Substitutions in a minibinder against a DUF4352 protein

The target is a DUF4352 domain-containing protein from Mycolicibacter longobardus.

Target sequence: MNTGEAEAGPASPTVGSEGGFPDLNPVVGHGQTTGAGATITPHSFEYPTNRSPDFPAEKGQWAVLDGELCAGSEPINKTGYGFSLVDAEHHEYKPFDSSRPPFSPSITGTGTLLPSECTRGLVAFDVPQGTNIVFVRWEYPGDGGPLRWAVS

Starting binder, 79 residues: LDEAFLEKFKDIEFNDEEIEILKNLDLNSPEKKKKLWKVLVKHFKEMGENIDDFSSDDRQKLIFAIKEDFVRMQWRKRQ

Here is the predicted structure of the unmutated complex.
């Protein structure tokens, strides 16, 4: 009755998590902290997207990221330009030009997030058809290196 | 371009007019970003670096890094 199921051997080793594995990536949906103390959260990633764009993608199709930035104890730029996508072949895709966002509301506002302020909005990427995106990435100079999230 | 290069702007001493450009920079305004870009091209040339050929993306990264550092420095001076 009780065990048609073999128990697995010892659980996979738990990695020492005290800042030791910069390449161990959580999935999209989790917040991560930059070296400057800001919290960056890609809440969701849609590729393809069910959202209706204001205009079609020029090169391929729209991928859409619902991102959130929260400043820590110091100000940060109010911008989604630190985000990028990485495909299975290691190509990087930058955000579409924020001067004309294809989706609303977008992060492409202006100005500064003062300490403890947050902004949330959409970031669009014009991605070639058939591209296998595997990571969402955040990177700014002087910010302690890139953050990455696995696209599940 | 790598992170070490993108931090070279910290060696720039901006004059009062250039500081006003930074204060009024609107990251969604192509015109205001272009105004700052001309300033940066001049300063990097004086430092022996040519940035005229930067891609649109690399230009955005440099402009954003400079604006963020500027705002942080102003904030720290008020502490």
């Amino acid at each position: 009755m009780n065990t048609g199921e073999a128990e697995a051997g010892p659980a996979s080793p738990t990695v020492g998590s005290e800042g030791g594995f910069p390449d161990l990536n959580p999935v999209v949906g989790h917040g991560q902290t930059t070296g400057a103390g800001a919290t960056i959260t890609p809440h969701s990633f849609e590729y393809p997207t069910n959202r209706s764009p204001d205009f079609p993608a020029e090169k391929g199709q729209w991928a859409v990221l619902d991102g959130e930035l929260c400043a820590g104890s110091e100000p940060i730029n109010k911008t989604g330009y630190g985000f990028s996508l990485v495909d299975a072949e290691h190509h990087e895709y930058k955000p579409f030009d924020s001067s004309r966002p294809p989706f609303s509301p977008s992060i492409t506002g202006t100005g500064t997030l003062l300490p403890s302020e947050c902004t949330r909005g959409l970031v669009a990427f014009d991605v070639p058809q058939g591209t296998n995106i595997v990571f969402v990435r955040w990177e700014y100079p002087g910010d302690g290196g890139p953050l990455r999230w696995a696209v599940s | 371009l790598d992170e070490a290069f993108l931090e070279k702007f910290k060696d720039i001493e901006f004059n009062d007019e250039e500081i006003e450009i930074l204060k009024n920079l609107d990251l969604n305004s192509p015109e205001k970003k272009k105004k700052l870009w001309k300033v940066l091209v001049k300063h990097f040339k004086e430092m022996g670096e040519n940035i005229d050929d930067f891609s649109s993306d690399d230009r955005q990264k440099l402009i954003f890094a400079i604006k963020e550092d500027f705002v942080r420095m102003q904030w720290r001076k008020r502490q």

All structures and binding effects described here, however plausible, are computed predictions rather than measurements.

Round 1. If the binder is given N28D, it is predicted to bind the target better. In a binder loop, N28 hydrogen-bonds to target S98 and the backbone of T108 and G109. The aspartate keeps the S98 and G109 bonds and rests against S99, T108 and G109. Binder L27 gains a backbone hydrogen bond to target G109, although binder D57 loses contact with target K94. A more closely seated loop may explain the gain, and this variant becomes the incumbent, the design to beat.

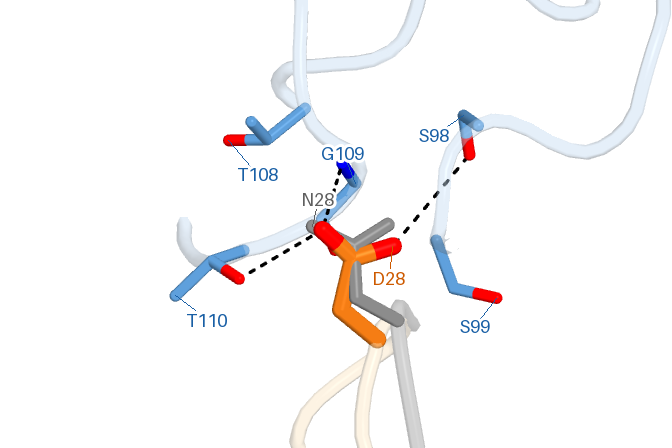
N28D beside target S98, S99, T108 and G109, with the old side chain gray, the new one orange and target residues blue. Dashes in these pictures mark polar contacts in a single prediction; the text follows the consensus of the predictions, so the two can differ.

Round 2. If L6M and E68K are made, predicted binding is far poorer. In the incumbent, L6 in helix 1 touches target P141, and E68 in helix 4 lies against target I76, N77 and Y140. The variant cannot be placed reliably on the target. Reversing a charge within the interface is a plausible cause, but neither substitution is tested alone. Both are dropped.

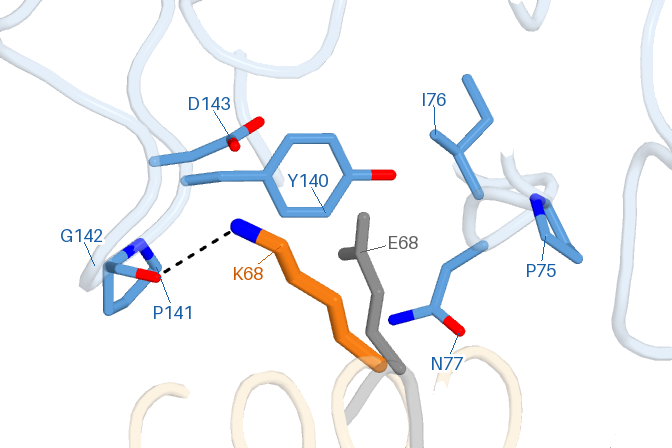
E68K among target P75, I76, N77, Y140 and D143.

Round 3. Against the target, the variant with E68Q and D69H is predicted to perform better than the incumbent. Q68 keeps the glutamate's packing and adds hydrogen bonds to the backbone of target P75 and N77, while binder R72 gains a salt bridge to target D143. Unlike a carboxylate, an amide can donate hydrogen bonds, which may suit this stretch of backbone. Binder position 69 has no lasting target contact before or after, though an indirect contribution remains possible. Both substitutions are carried forward.

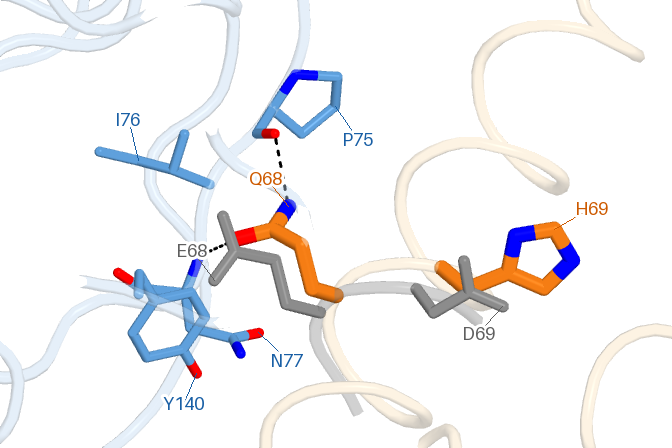
E68Q and D69H with target P75, I76, N77 and Y140.

Round 4. Given S55I and K67Q, the binder is expected to bind worse. Loop position 55 makes no persistent contact either way, while Q67 in helix 4 adds a hydrogen bond to target N77, which the lysine only leans on. Elsewhere, despite some new packing, binder D28 loses its hold on target T108 and G109, and binder K61 approaches the similarly charged target R137. These costs may outweigh the new bond, and the incumbent stays.

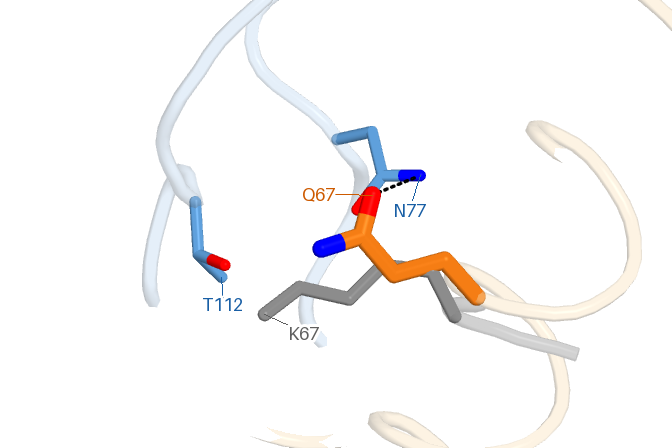
K67Q near target N77 and T112.

Round 5. If D57Y and W75L are made, binding is predicted to be far poorer. Both sit in helix 4, where the incumbent's D57 forms a salt bridge with target K94 and its W75 lies against target P75 and P115. No dependable complex emerges. Tyrosine lacks the charge, and leucine lacks the broad aromatic face that suits proline rings, so either loss could matter. Neither substitution is kept.

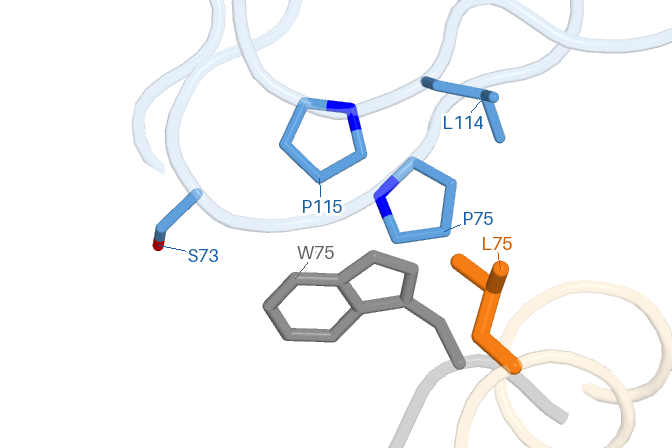
W75L beside target S73, P75, L114 and P115.

Round 6. The A4K variant is computed to perform about on par with the incumbent. Neither alanine nor lysine at this helix 1 position holds a contact with the target, which probably explains why the added charge matters so little. The binder keeps A4.

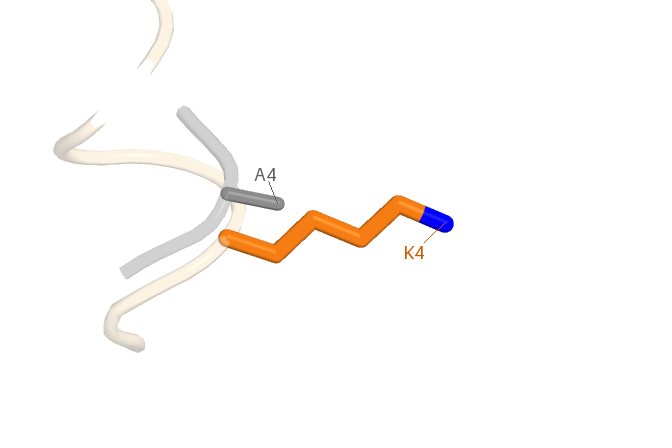
A4K, with no target residue near enough to be drawn.

Round 7. If the binder receives Q68I and R72L, it is expected to bind far worse. In the incumbent, Q68 hydrogen-bonds to the backbone of target P75 and N77, and R72, a turn along helix 4, reaches the P75 backbone and target D143. Hydrocarbon side chains can make none of these polar interactions, which may be why the variant finds no convincing position on the target. It is discarded.

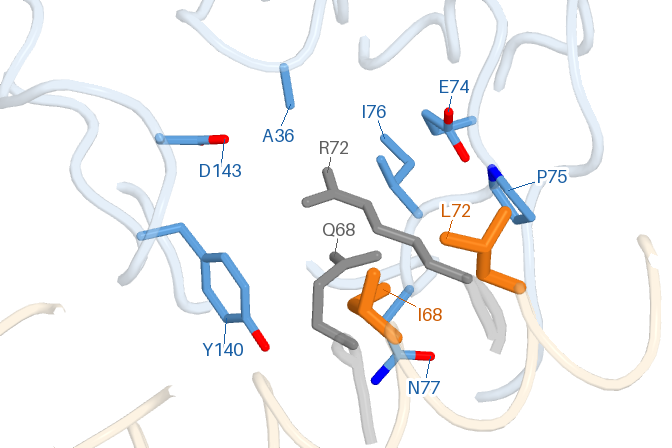
Q68I and R72L among target P75, N77, Y140 and D143.

Round 8. With Q68S and W75L, modelled binding is far poorer, and the incumbent stands. The complex is too uncertain to show new contacts. Serine is polar but probably too short to reach the target backbone as Q68 does, and leucine again removes the ring that covers target P75 and P115. The two effects cannot be separated.

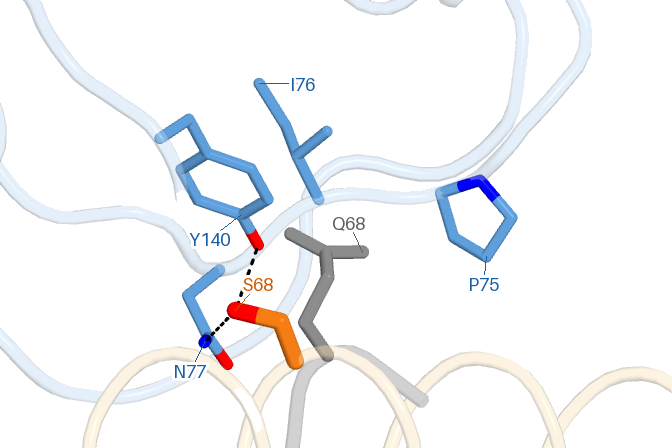
Q68S with target P75, I76, N77 and Y140.

Round 9. Against the target, the variant with D26Q and Q60I is predicted to fare worse than the incumbent. Binder loop residue D26 hydrogen-bonds to target T110, whereas Q26 only grazes it, and nearby binder D28 loses its bonds to target S98 and G109. In helix 4, I60 meets target Y81 more fully than the glutamine does, but this apparently fails to repay the loosened loop. Both substitutions are dropped.

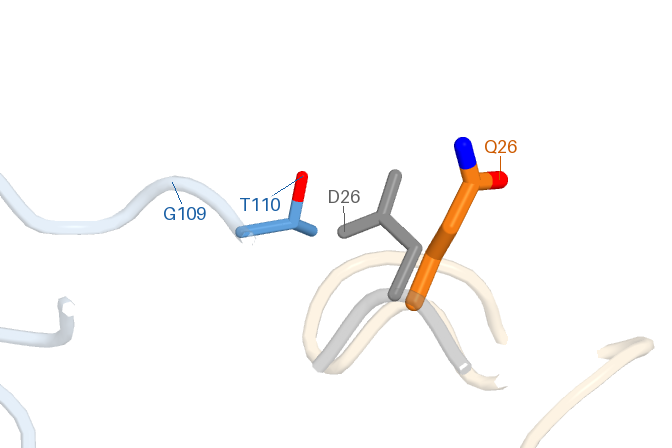
D26Q beside target G109 and T110.

Round 10. If the binder is given R72H, it is predicted to bind worse. Histidine preserves the hydrogen bond to the backbone of target P75 and settles against that proline, but the salt bridge to target D143 disappears. Binder D28 also loses touch with target S99. This single substitution suggests that arginine's reach and positive charge matter beyond the backbone bond, and R72 stays.

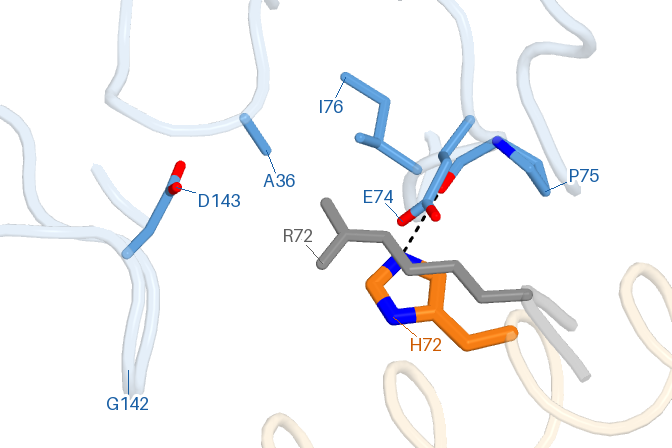
R72H near target A36, E74, P75 and D143.

Round 11. If Q68N and W75Q are made, binding is expected to be far poorer. No trustworthy bound arrangement is found. Asparagine keeps the amide of binder Q68 but is one carbon shorter, perhaps too short for the backbone of target P75 and N77. Glutamine in place of binder W75 offers the target's prolines no aromatic surface. Either could be responsible, and the incumbent is unchanged.

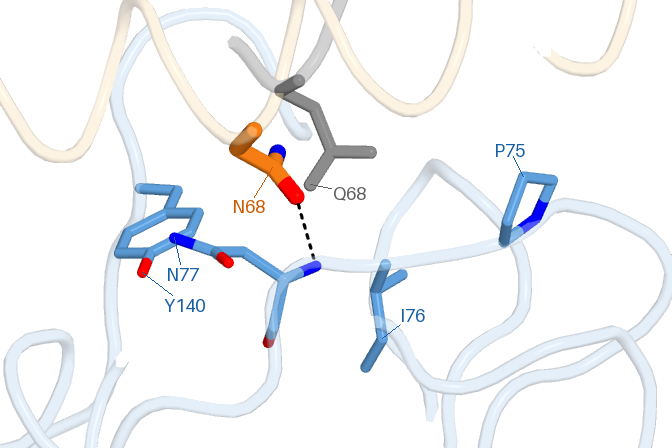
Q68N among target P75, I76, N77 and Y140.

Round 12. The D26L variant is computed to perform far worse than the incumbent and is set aside. Leucine is branched like aspartate but cannot form its hydrogen bond to target T110, and the variant has no reliable placement. Together with round 9, this suggests that the binder loop needs a short, polar side chain here, possibly a charged one.

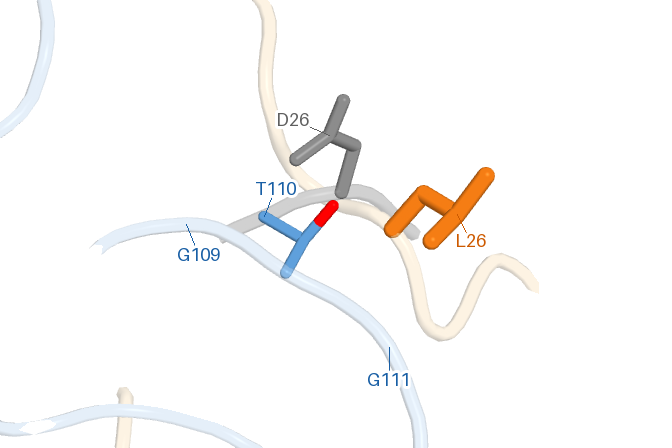
D26L beside target G109, T110 and G111.

Round 13. Given D28N and F64M, the binder is expected to bind about as well as before. N28 gives up the aspartate's contacts with target S98, S99, T108 and G109 for a hydrogen bond to Y81. In helix 4, M64 retains the phenylalanine's contacts with target N77, Y81 and Y140, adding packing with P141 and a backbone hydrogen bond to Y140. Binder Q68 also gains a bond to target D143. A loss at the loop may cancel a gain at the helix, and the pair is not adopted.

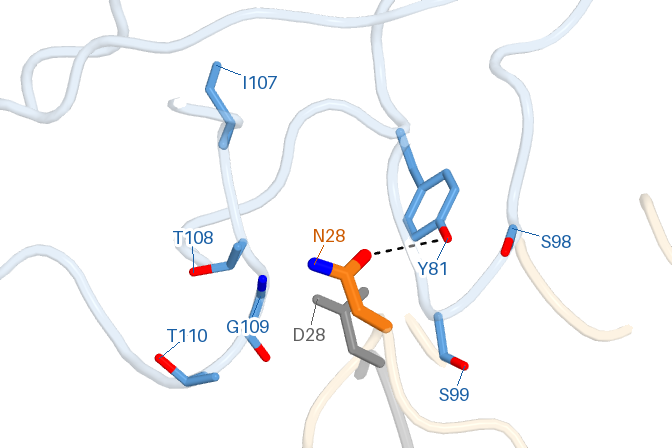
D28N with target Y81, S98, S99, T108 and G109.

Round 14. If D28N and R72F are made, predicted binding is far poorer. The new contacts cannot be established, but phenylalanine cannot reproduce the arginine's salt bridge to target D143 or its side-chain bonding to the P75 backbone. N28 may also weaken the binder loop's grip around target S98 and G109. The incumbent remains.

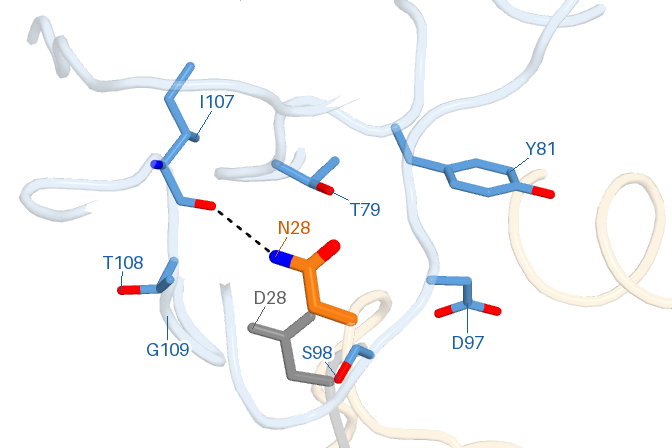
D28N near target T79, Y81, D97, S98 and G109.

Round 15. Against the target, the variant with D28H and D57W is predicted to be roughly level with the incumbent. H28 leaves the aspartate's partners for target T79 and Y81, and binder L27 loses its backbone bond to target G109. W57 trades the salt bridge with target K94 for packing across S84, E92, K94 and P95, plus a hydrogen bond to E92. This broader patch may only offset the disturbed loop, and neither substitution is retained.

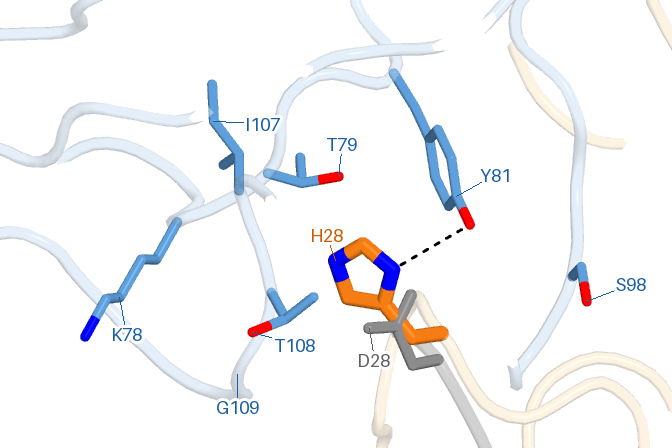
D28H among target T79, Y81, S98 and G109.

Round 16. If the binder is given K34E and F64M, it is predicted to bind better. Position 34 in helix 3 has no stable target contact with either charge. M64 loses the backbone bond to target N77 but gains one to Y140, and it reaches P141 as well as Y81 and Y140. Binder Q68 again bonds to target D143. Flexible methionine may fit this surface better than a rigid ring, now with binder D28 intact, although K34E could contribute too. Both enter the incumbent.

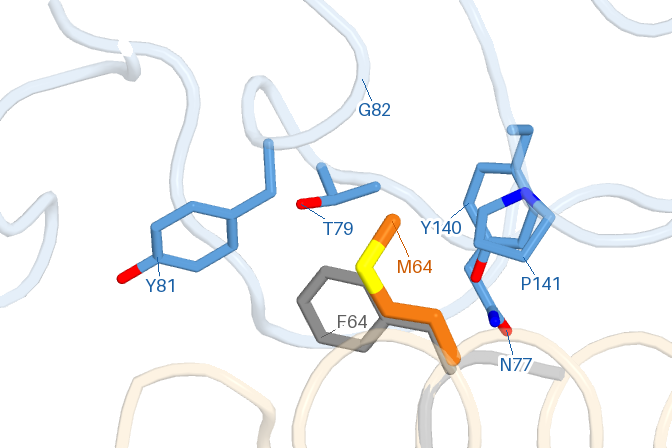
F64M beside target N77, Y81, Y140 and P141.

Round 17. If F5Y and V71I are made, binding is expected to be better. In helix 4, I71 keeps the valine's contacts with target P75 and T112 and extends to N77, so its extra carbon may fill a small gap. Position 5 in helix 1 makes no lasting target contact as either residue, but its share of the gain is unknown. Both substitutions are carried forward.

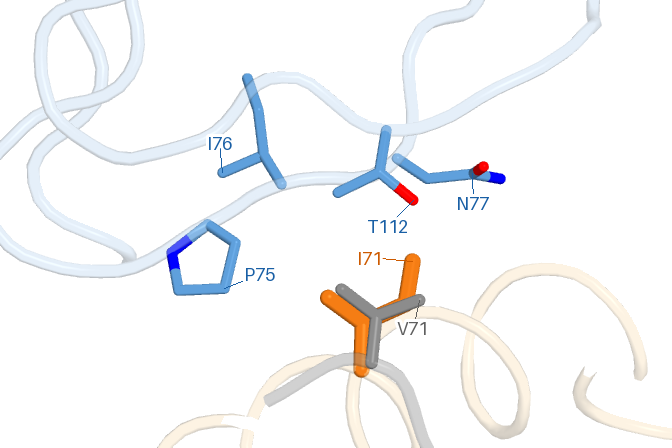
V71I with target P75, I76, N77 and T112.

Round 18. The variant with L27A and R72E is computed to perform far worse than the incumbent. Binder loop residue L27 lies against target T79 and Y81, while binder R72 now touches target A36 and pairs with D143. The variant yields no credible complex. Alanine presumably sacrifices packing, and glutamate would bring a negative charge toward D143. Both are rejected.

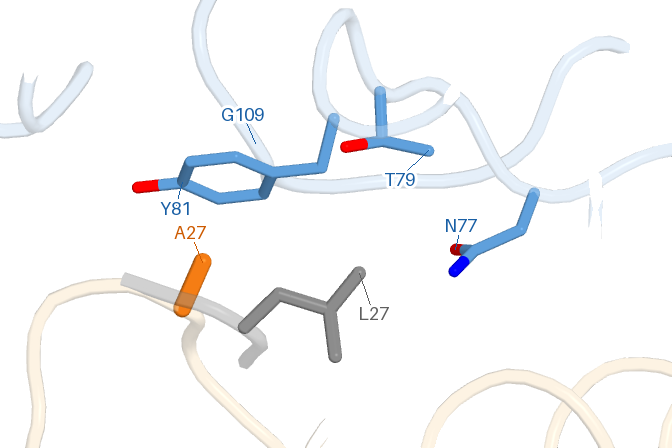
L27A, with the variant laid onto the earlier design's pose, near target N77, T79, Y81 and G109.

Round 19. Given L6Q and R72E, the binder is predicted to bind far worse. Position 6 in helix 1 only brushes target P141 with either side chain. E72 loses the arginine's contacts with target A36 and D143, and binder D28 loses its bond to target S98, although binder Q68 regains one to the backbone of target P75. In light of round 10, the charge reversal is the likelier cause, but it is not isolated. The incumbent holds.

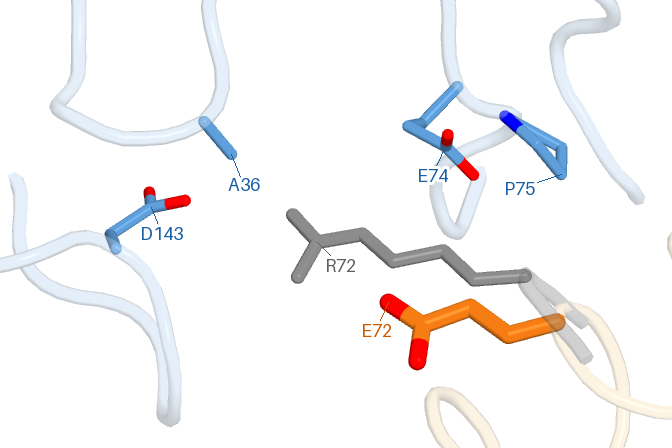
R72E near target A36, E74, P75 and D143.

The best design overall comes from round 17 and is predicted to bind far better than the start, with a confidently modelled interface. It carries F5Y, N28D, K34E, F64M, E68Q, D69H and V71I.

Final binder: LDEAYLEKFKDIEFNDEEIEILKNLDLDSPEKKEKLWKVLVKHFKEMGENIDDFSSDDRQKLIMAIKQHFIRMQWRKRQ

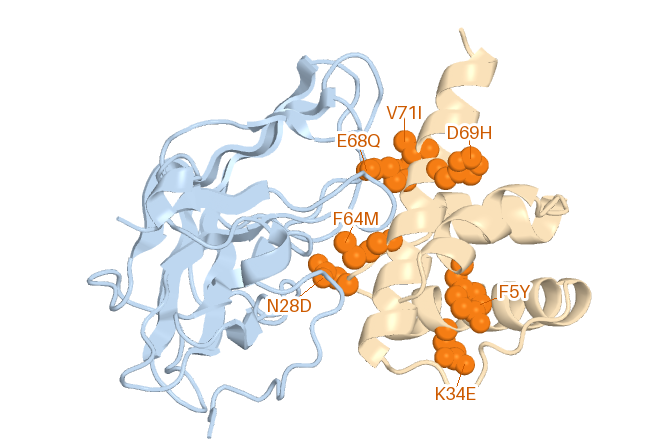
The whole final complex, with the target pale blue, the binder pale orange and side chains that differ from the start as orange spheres.

The predictions favor a binder that grips this target's loops with one loop and one helix. In the binder loop, they favor aspartate at 26 against target T110, leucine at 27 against target T79 and Y81, and aspartate at 28 bonding to target Y81, S98 and the G109 backbone, despite the nearby negative charge of target D97.

Along helix 4, they favor flexible, hydrophobic methionine at 64 for target Y81, Y140 and P141, and a glutamine amide at 68 for the target's N77 backbone and D143. Isoleucine at 71 fits against target P75, N77 and T112, arginine at 72 pairs with target D143, and tryptophan at 75 covers target P75 and P115. Binder R76 pairs with target E74 but is never varied. Single substitutions support the choices at binder positions 26, 28 and 72, while the other preferences rest on paired changes and are less certain.

The predictions argue against replacing binder D26 with a hydrophobic residue or removing the positive charge of R72. More tentatively, they discourage shrinking L27, giving up the ring of W75, or making position 68 shorter, nonpolar or positively charged. They also give no reason to accept a new contact elsewhere at the price of loosening the binder's loop at positions 26 to 28.